# Mutations in a minibinder against copper homeostasis protein cutC homolog

A tyrosine on a strand of the target, the tetrapod copper homeostasis protein cutC homolog, offered both its backbone and its ring to a 70-residue minibinder. No assay was performed, and all structures and effects on binding were predicted by a model.

Target sequence: MADQGFLMEVCVDSVESAVNAERGGLLQVVKQYVQIPVYVMIRPRGGDFLYSDREVEVMKSDIRLAKIHGADGLVFGALTEDGRIDAELCMDLLAVSRPLGVTFHRAFDMVYDPLLAMETLISLGFERVLTSGCDSSALEGLPLIKRLVEQAKGRIIVMPGR

Starting binder sequence: MKATFSVDGDIAIAESDNGVMVYARLGDDIVIFDFFRNSSGELAFAVESDSDDPEEVAELAEEIYERLFA

Computed backbone of the complex, before any changes:
Amino acid sequence: MADQGFLMEVCVDSVESAVNAERGGLLQVVKQYVQIPVYVMIRPRGGDFLYSDREVEVMKSDIRLAKIHGADGLVFGALTEDGRIDAELCMDLLAVSRPLGVTFHRAFDMVYDPLLAMETLISLGFERVLTSGCDSSALEGLPLIKRLVEQAKGRIIVMPGR
Amino acid sequence: MKATFSVDGDIAIAESDNGVMVYARLGDDIVIFDFFRNSSGELAFAVESDSDDPEEVAELAEEIYERLFA
Repeated sequence: MADQGFLMEVCVDSVESAVNAERGGLLQVVKQYVQIPVYVMIRPRGGDFLYSDREVEVMKSDIRLAKIHGADGLVFGALTEDGRIDAELCMDLLAVSRPLGVTFHRAFDMVYDPLLAMETLISLGFERVLTSGCDSSALEGLPLIKRLVEQAKGRIIVMPGR
Repeated sequence: MKATFSVDGDIAIAESDNGVMVYARLGDDIVIFDFFRNSSGELAFAVESDSDDPEEVAELAEEIYERLFA
């Protein structure tokens, strides 16, 4: 356990404490220095994007606290074991997030069918998706990223990144 | 889609039509800044950081913001 480990101090029993000591502190300080809207990452742990019921409750609590502390938007993502967008979980999290815009993060690059996944994200109401084109870098993934942008037709912001 | 990549010491910047990703080493920590236009057309950003020093991260964010968007 690292003293500087952000995720090591965020657990179900101490979510409010971690937000007040680290996430809320970072959000508040960043908003003081940079006078533009700030989107907050909601990720209860590193590793995969397959969350237990307990972890889902942590995510919901973190979303609520981020909203109270002035987040202007959120970033998260969840997958099923077989590489699909976890639409049911994402729907629940998006409901808690409203009216904030939500970015689906680079977990998108782990889906088995990115064109299908894109339609799922659009139908769920995500504002933006981050992708490297399901490749080792956004540069190598540019062909798929371009296709995803064309498919999206402005219904969702497609952001190259990694 | 246009994309550029540059590196200056501890900072790597990947620019595209839809936004700017900045990857920074801050001591032993990694900090990632994601600047983009949100659905309202406003310039917004997200930050991911291993650092437990929020003031240092925020100062870096401001420096990068001024460098790229001021």

Target residues are labelled as such, and all others belong to the binder. Initially, binder strand 5 formed backbone hydrogen bonds with that tyrosine, target Y39, and with target P37. The binder's helix lay against target L26, V29, V30, Y33 and V34, while strands 2 and 3 met the end of the target chain.

Design 1. Following F35L/F36Y, predicted binding to the target was greatly reduced relative to the starting design. On strand 4, F35 had rested against target I36, and F36 against target Y39 and R128. The variant could not be placed reliably. Either the lost ring at 35 or the added hydroxyl at 36 may have disturbed the fit, and the starting sequence remained the working design.

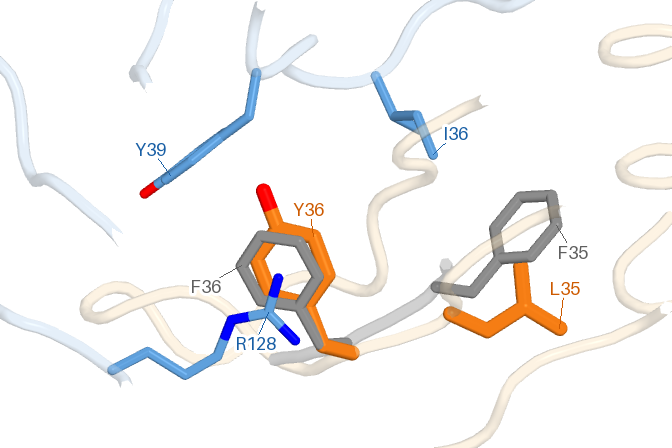
F35L/F36Y laid onto the earlier pose, with old side chains in gray, new ones in orange and target I36, Y39 and R128 in blue. Only one of the repeated predictions is pictured each time, with dashes for its possible hydrogen bonds; the text follows the consensus of the predictions, so the two can differ.

Design 2. S16D/E48A left the binder's modelled hold on the target far looser than that of the working design. S16 on strand 2 had contacted target P160, and E48 on strand 5 had contacted target M41. No dependable binding mode emerged. A charge beside a nonpolar proline and the truncation of E48 were both plausible causes, and neither mutation was kept.

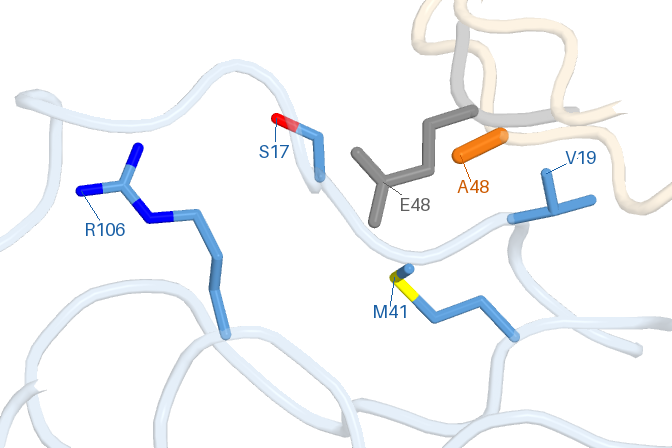
E48A with target S17, V19, M41 and R106.

Design 3. Against the working design, Y23V/F36L lost heavily on predicted affinity. Y23 on strand 3 had leaned on target R162 and hydrogen-bonded to its backbone, while F36 had covered target Y39 and R128. Smaller aliphatic side chains offer neither a flat ring nor a hydroxyl, which may explain why the variant's position was uncertain. The pair was dropped.

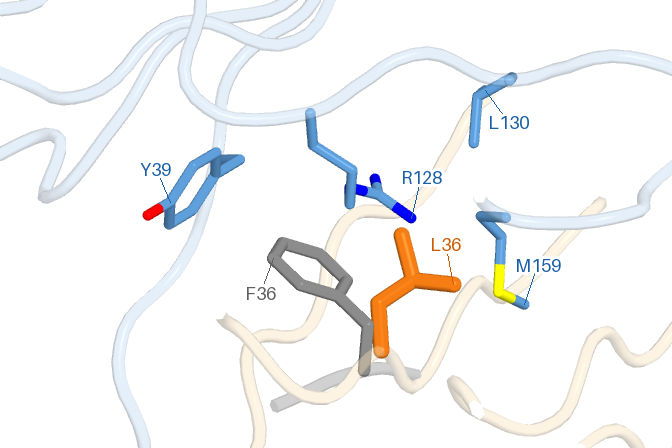
F36L laid onto the earlier pose, with target Y39, R128, L130 and M159.

Design 4. The result for V20A was that predicted binding deteriorated. V20 on strand 3 had only grazed target M159, and alanine made no lasting contact. However, the binder shifted: S16 left target P160, M21 left target M159, and N18 lost its hydrogen bond to the backbone of target V158. The valine may have supported its neighbours in this background, and it was retained.

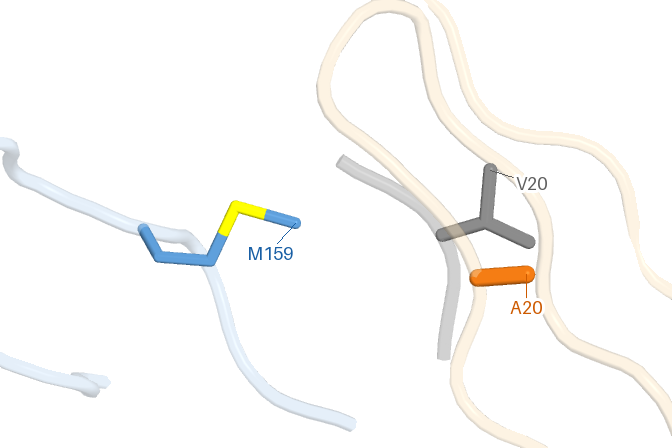
V20A with target M159.

Design 5. The computation for I32V/N38K/A46G/P54Y gave much weaker binding. A46 on strand 5 had touched target Y39, and helix residue P54 had touched target L26 and V29. On strand 4, N38 had made only marginal contacts and I32 no steady ones. Glycine may have loosened the paired strand, or tyrosine crowded the target helix, but no reliable complex was available to judge. All four were discarded.

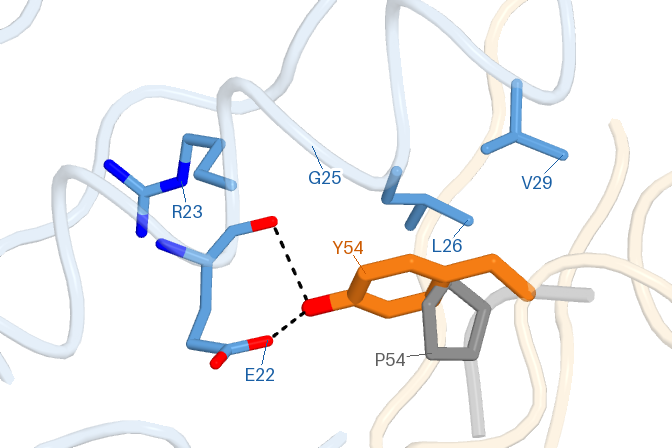
P54Y with target E22, R23, G25, L26 and V29.

Design 6. With A58G applied, binding was predicted to be enhanced. A58 had pressed from the binder's helix onto target V29, V30 and Y33, whereas glycine merely brushed the latter two. Glycine usually costs helix stability, so the gain suggested that removing the methyl group let the two helices settle together more comfortably. A58G entered the working design.

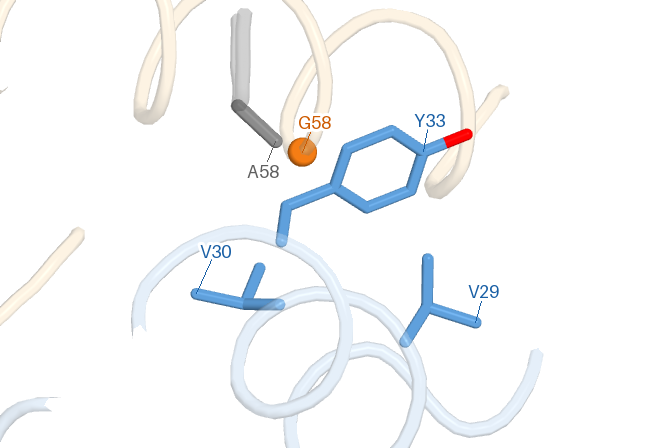
A58G with target V29, V30 and Y33.

Design 7. Following Y65L, modelled binding was reduced. Leucine at this helix position still reached target V34 and I36, but the binder moved, and target Y33 lost both its hydrogen bond with E55 and its contact with E62. The larger ring probably helped to position the whole helix, and Y65 was kept.

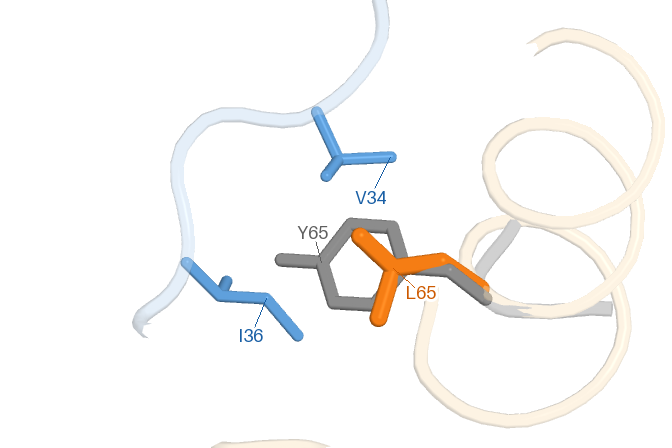
Y65L with target V34 and I36.

Design 8. F36Y/L43P left the predicted hold on the target much looser. F36 had lain against target Y39 and R128, and L43 on strand 5 against target I36, but the variant found no convincing placement. Proline lacks an amide hydrogen and could have distorted the strand that pairs with the target, although the tyrosine might also have been responsible. Neither was adopted.

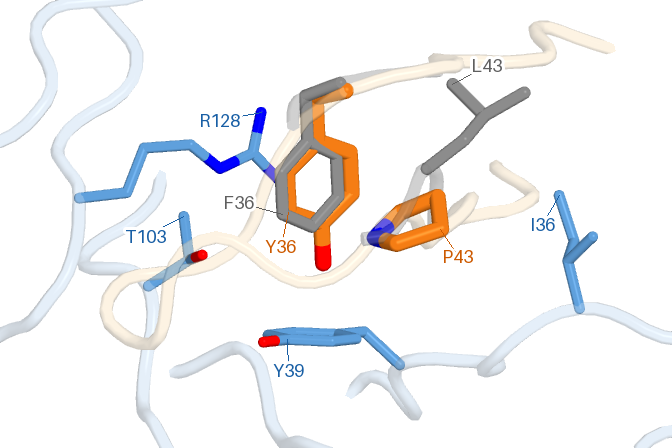
F36Y/L43P laid onto the earlier pose, with target I36, Y39, T103 and R128.

Design 9. Against the working design, A3L/S39R won on predicted affinity. Loop residue A3 had made no stable contact, whereas leucine reached a nonpolar patch at target A138 and L142. In another loop, R39 preserved the serine's packing and backbone hydrogen bond with target E127, but exchanged a second bond to that residue for one to the backbone of target F126. N18 also gained contact with target I157. Either mutation could have supplied the benefit, and both were carried forward.

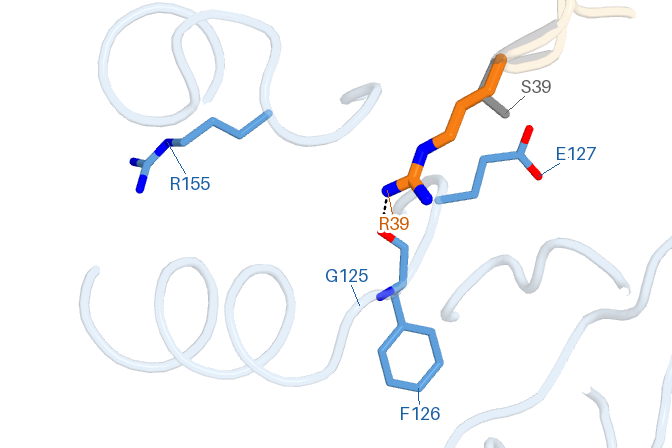
S39R with target G125, F126, E127 and R155.

Design 10. For Y23R/D50L, the finding was that modelled binding deteriorated. Loop residue 50 went from skimming target V10 to resting on target L7 and V10, and D34 picked up target M159. However, R23 scarcely reached target R162, losing the tyrosine's packing and hydrogen bond while placing like charges near each other. That cost probably outweighed the new contacts, and the pair was set aside.

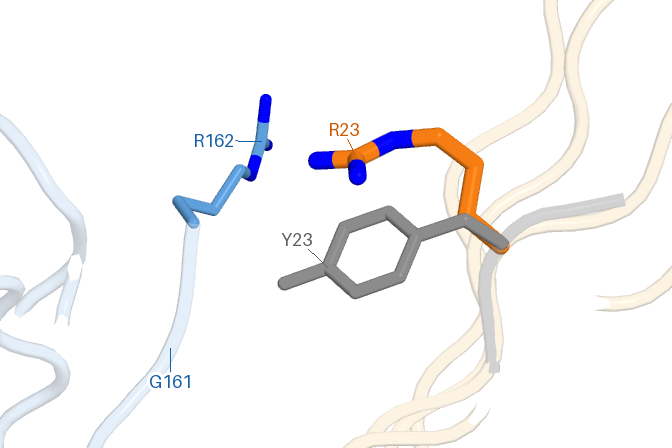
Y23R with target G161 and R162.

Design 11. Computed binding for F36H/D52E/E59S/Y65R was far weaker. Loop residue D52 had no regular partner, but F36 had met target Y39 and R128, E59 target Y33, and Y65 target V34 and I36. The new complex was too uncertain to assign contacts. More polar side chains at the two aromatic positions were a plausible cause, and the working design stood.

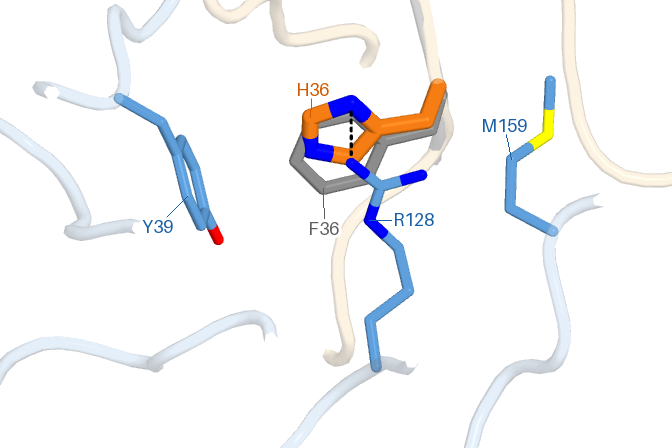
F36H with target Y39, R128 and M159.

Design 12. With F45I/E59R applied, binding was expected to be enhanced. On strand 5, I45 kept the backbone hydrogen bonds to target P37 and Y39 and the contacts with target I36 and V38, while giving up target V30 and V34. R59 lay against target Y33, as the glutamate had. Elsewhere, M21 reached target L130, and R39 bonded to the backbone of target R155. Isoleucine's preference for strands may have helped, although its effect was not isolated. Both mutations joined the working design.

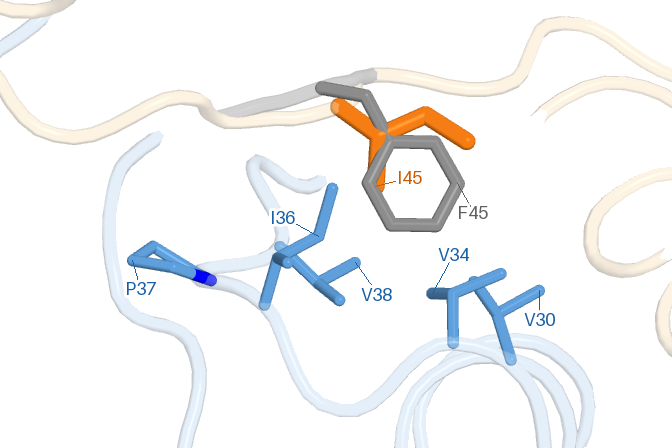
F45I with target V30, V34, I36, P37 and V38.

Design 13. Following G19W/E62F, predicted binding was sharply reduced. G19 on strand 3 had hardly met target M159, whereas tryptophan covered target M159 and P160. F62 maintained the helix contact with target Y33, and D34 gained target M159. However, L3 lost target A138 and L142, and M1 moved from target V149 to target L142. The bulky indole may have displaced the binder's N-terminal segment, and neither mutation was retained.

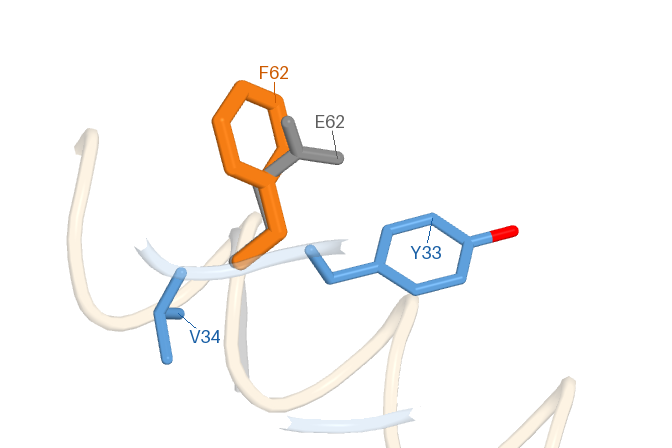
E62F with target Y33 and V34.

Design 14. E62R left the modelled hold on the target about as it was. Arginine still lay against target Y33 and added a hydrogen bond to its backbone. The extra bond brought no clear benefit, perhaps because water competes for such bonds near the surface. The working design was unchanged.

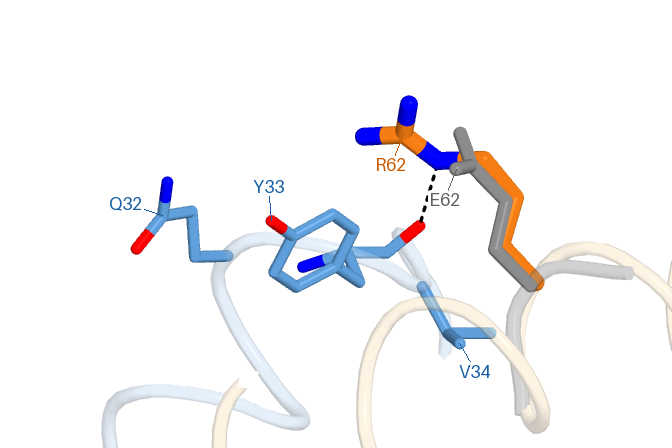
E62R with target Q32, Y33 and V34.

Design 15. Against the working design, L3F/F35L lost on computed affinity. F3 added target L139 to the leucine's contacts with target A138, L142 and P160, but F5 lost that same partner. L35 no longer reached target I36 and only grazed target M159, while M21 lost target L130. The new ring seemed to take over an existing contact as the shorter residue at 35 surrendered one. Both mutations were rejected.

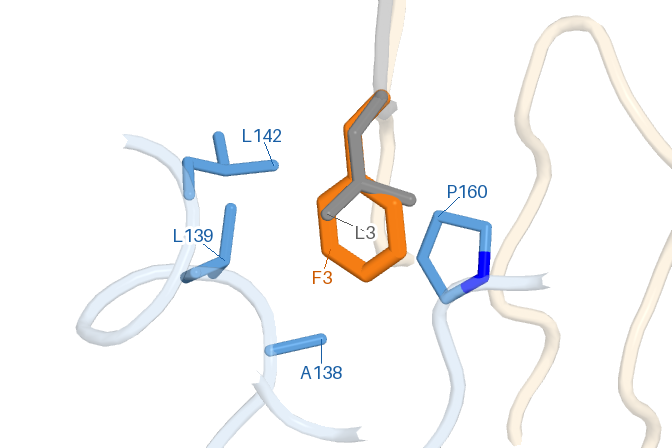
L3F with target A138, L139, L142 and P160.

Design 16. The outcome for S16H/D34E/L43K/E48V was that predicted binding deteriorated severely. In the working design, D34 on strand 4 formed a salt bridge with target R128, and E48 formed others with target R43 and R106. S16 and L43 contacted target P160 and I36, respectively. No trustworthy arrangement was obtained for the variant. Removing one acid, lengthening another or placing lysine on a nonpolar surface could each have contributed, and the set was dropped.

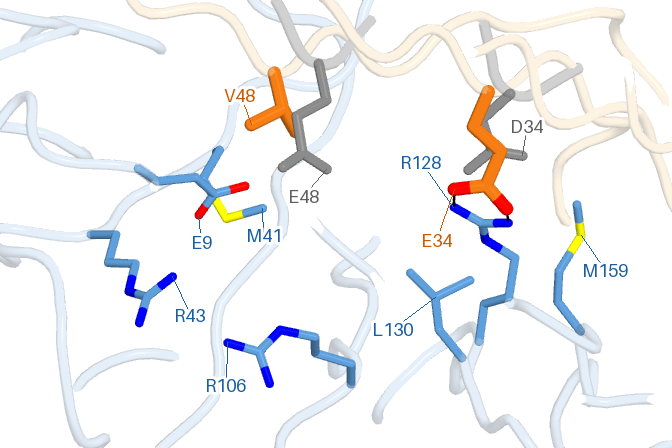
D34E/E48V with target M41, R43, R106, R128 and neighbouring residues.

Design 17. With A12E/V20A/P54N/E62R applied, modelled binding was enhanced. A12 on strand 2 had only brushed target R162, whereas glutamate formed a salt bridge with it. N54 touched target L26 and V29, where the proline had by then touched only the former. A20 stayed marginal to target M159, and R62 stayed on target Y33. M1, F5 and I45 gained target I145, A138 and V30, respectively, while L3 lost target L142. Because V20A alone had been unfavorable in an earlier background and E62R alone neutral, the salt bridge or N54 was the likelier source of the gain. All four were carried forward.

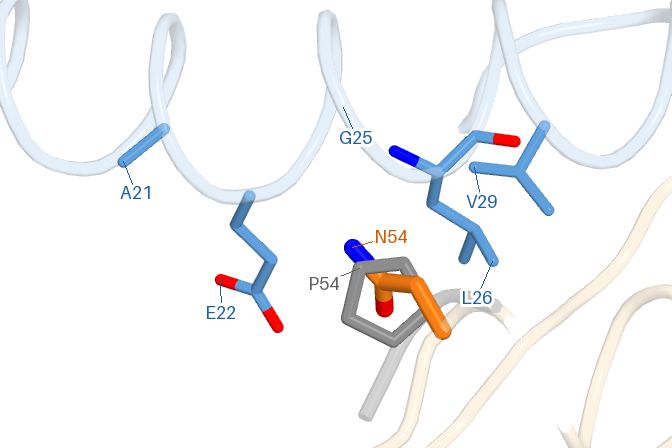
P54N with target A21, E22, G25, L26 and V29.

Design 18. The computation for L26V/E42Q gave essentially unaltered binding. Binder position 26 on strand 3 had no persistent target contact with either side chain. On strand 5, Q42 rested on target P37 as the glutamate had, suggesting that this contact did not require a charge. F5 lost target A138 without evident cost, and the pair was not adopted.

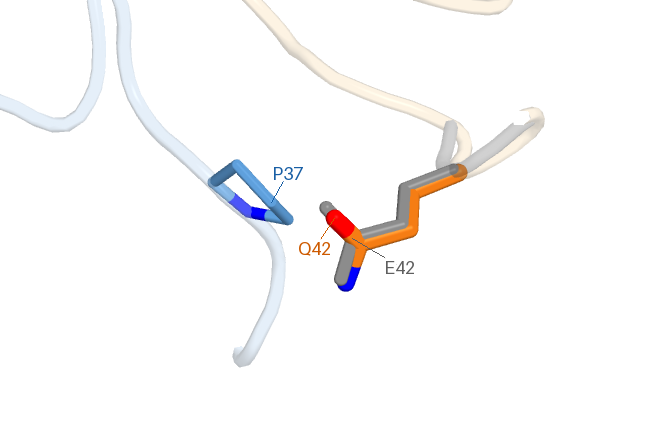
E42Q with target P37.

Design 17 was the best overall, carrying A3L/A12E/V20A/S39R/F45I/P54N/A58G/E59R/E62R relative to the start. Its predicted binding was far better than that of the starting design, and its interface was modelled with confidence.

Final binder sequence: MKLTFSVDGDIEIAESDNGAMVYARLGDDIVIFDFFRNRSGELAIAVESDSDDNEEVGRLAREIYERLFA

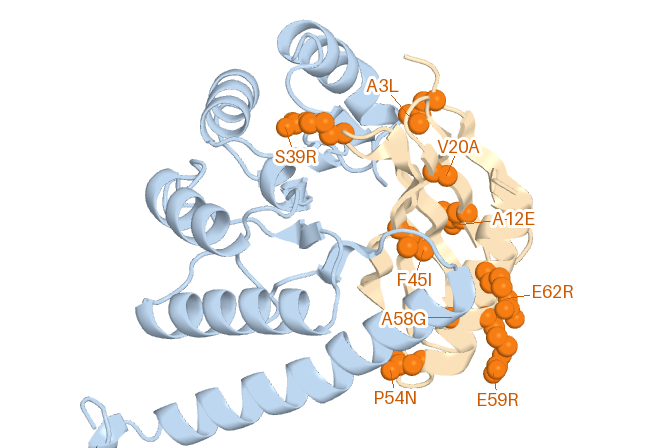
The final complex, with the target in pale blue, the binder in pale orange and side chains that differ from the start as orange spheres.

Taken together, the predictions favored a binder whose strand 5 paired with the backbone of target P37 and Y39, supported by nonpolar side chains such as L43 and I45. They favored aromatic residues around this pairing: F36 against target Y39 and R128, F35 against target I36, and Y65 against target V34 and I36. Further out, Y23 supplied packing and a hydrogen bond at target R162. Acids at 12, 34 and 48 matched target R162, R128 and R43, respectively, and R39 bonded to the target backbone at F126 and E127. The target helix bearing Y33 preferred glycine to alanine at binder position 58 and accepted long side chains of either charge at 59 and 62. M1, L3 and F5 covered the nonpolar surface around target A138, L139, I145 and P160.

The predictions disfavored leucine at 65, as well as designs that replaced Y23, F35 or F36, removed the acid at 48, put proline or lysine at 43, or enlarged positions 16 or 19. Apart from those at 58, 62 and 65, these preferences were inferred from modelled contacts and combined mutations. Added contacts did not by themselves improve predicted binding, particularly when existing ones were lost in exchange.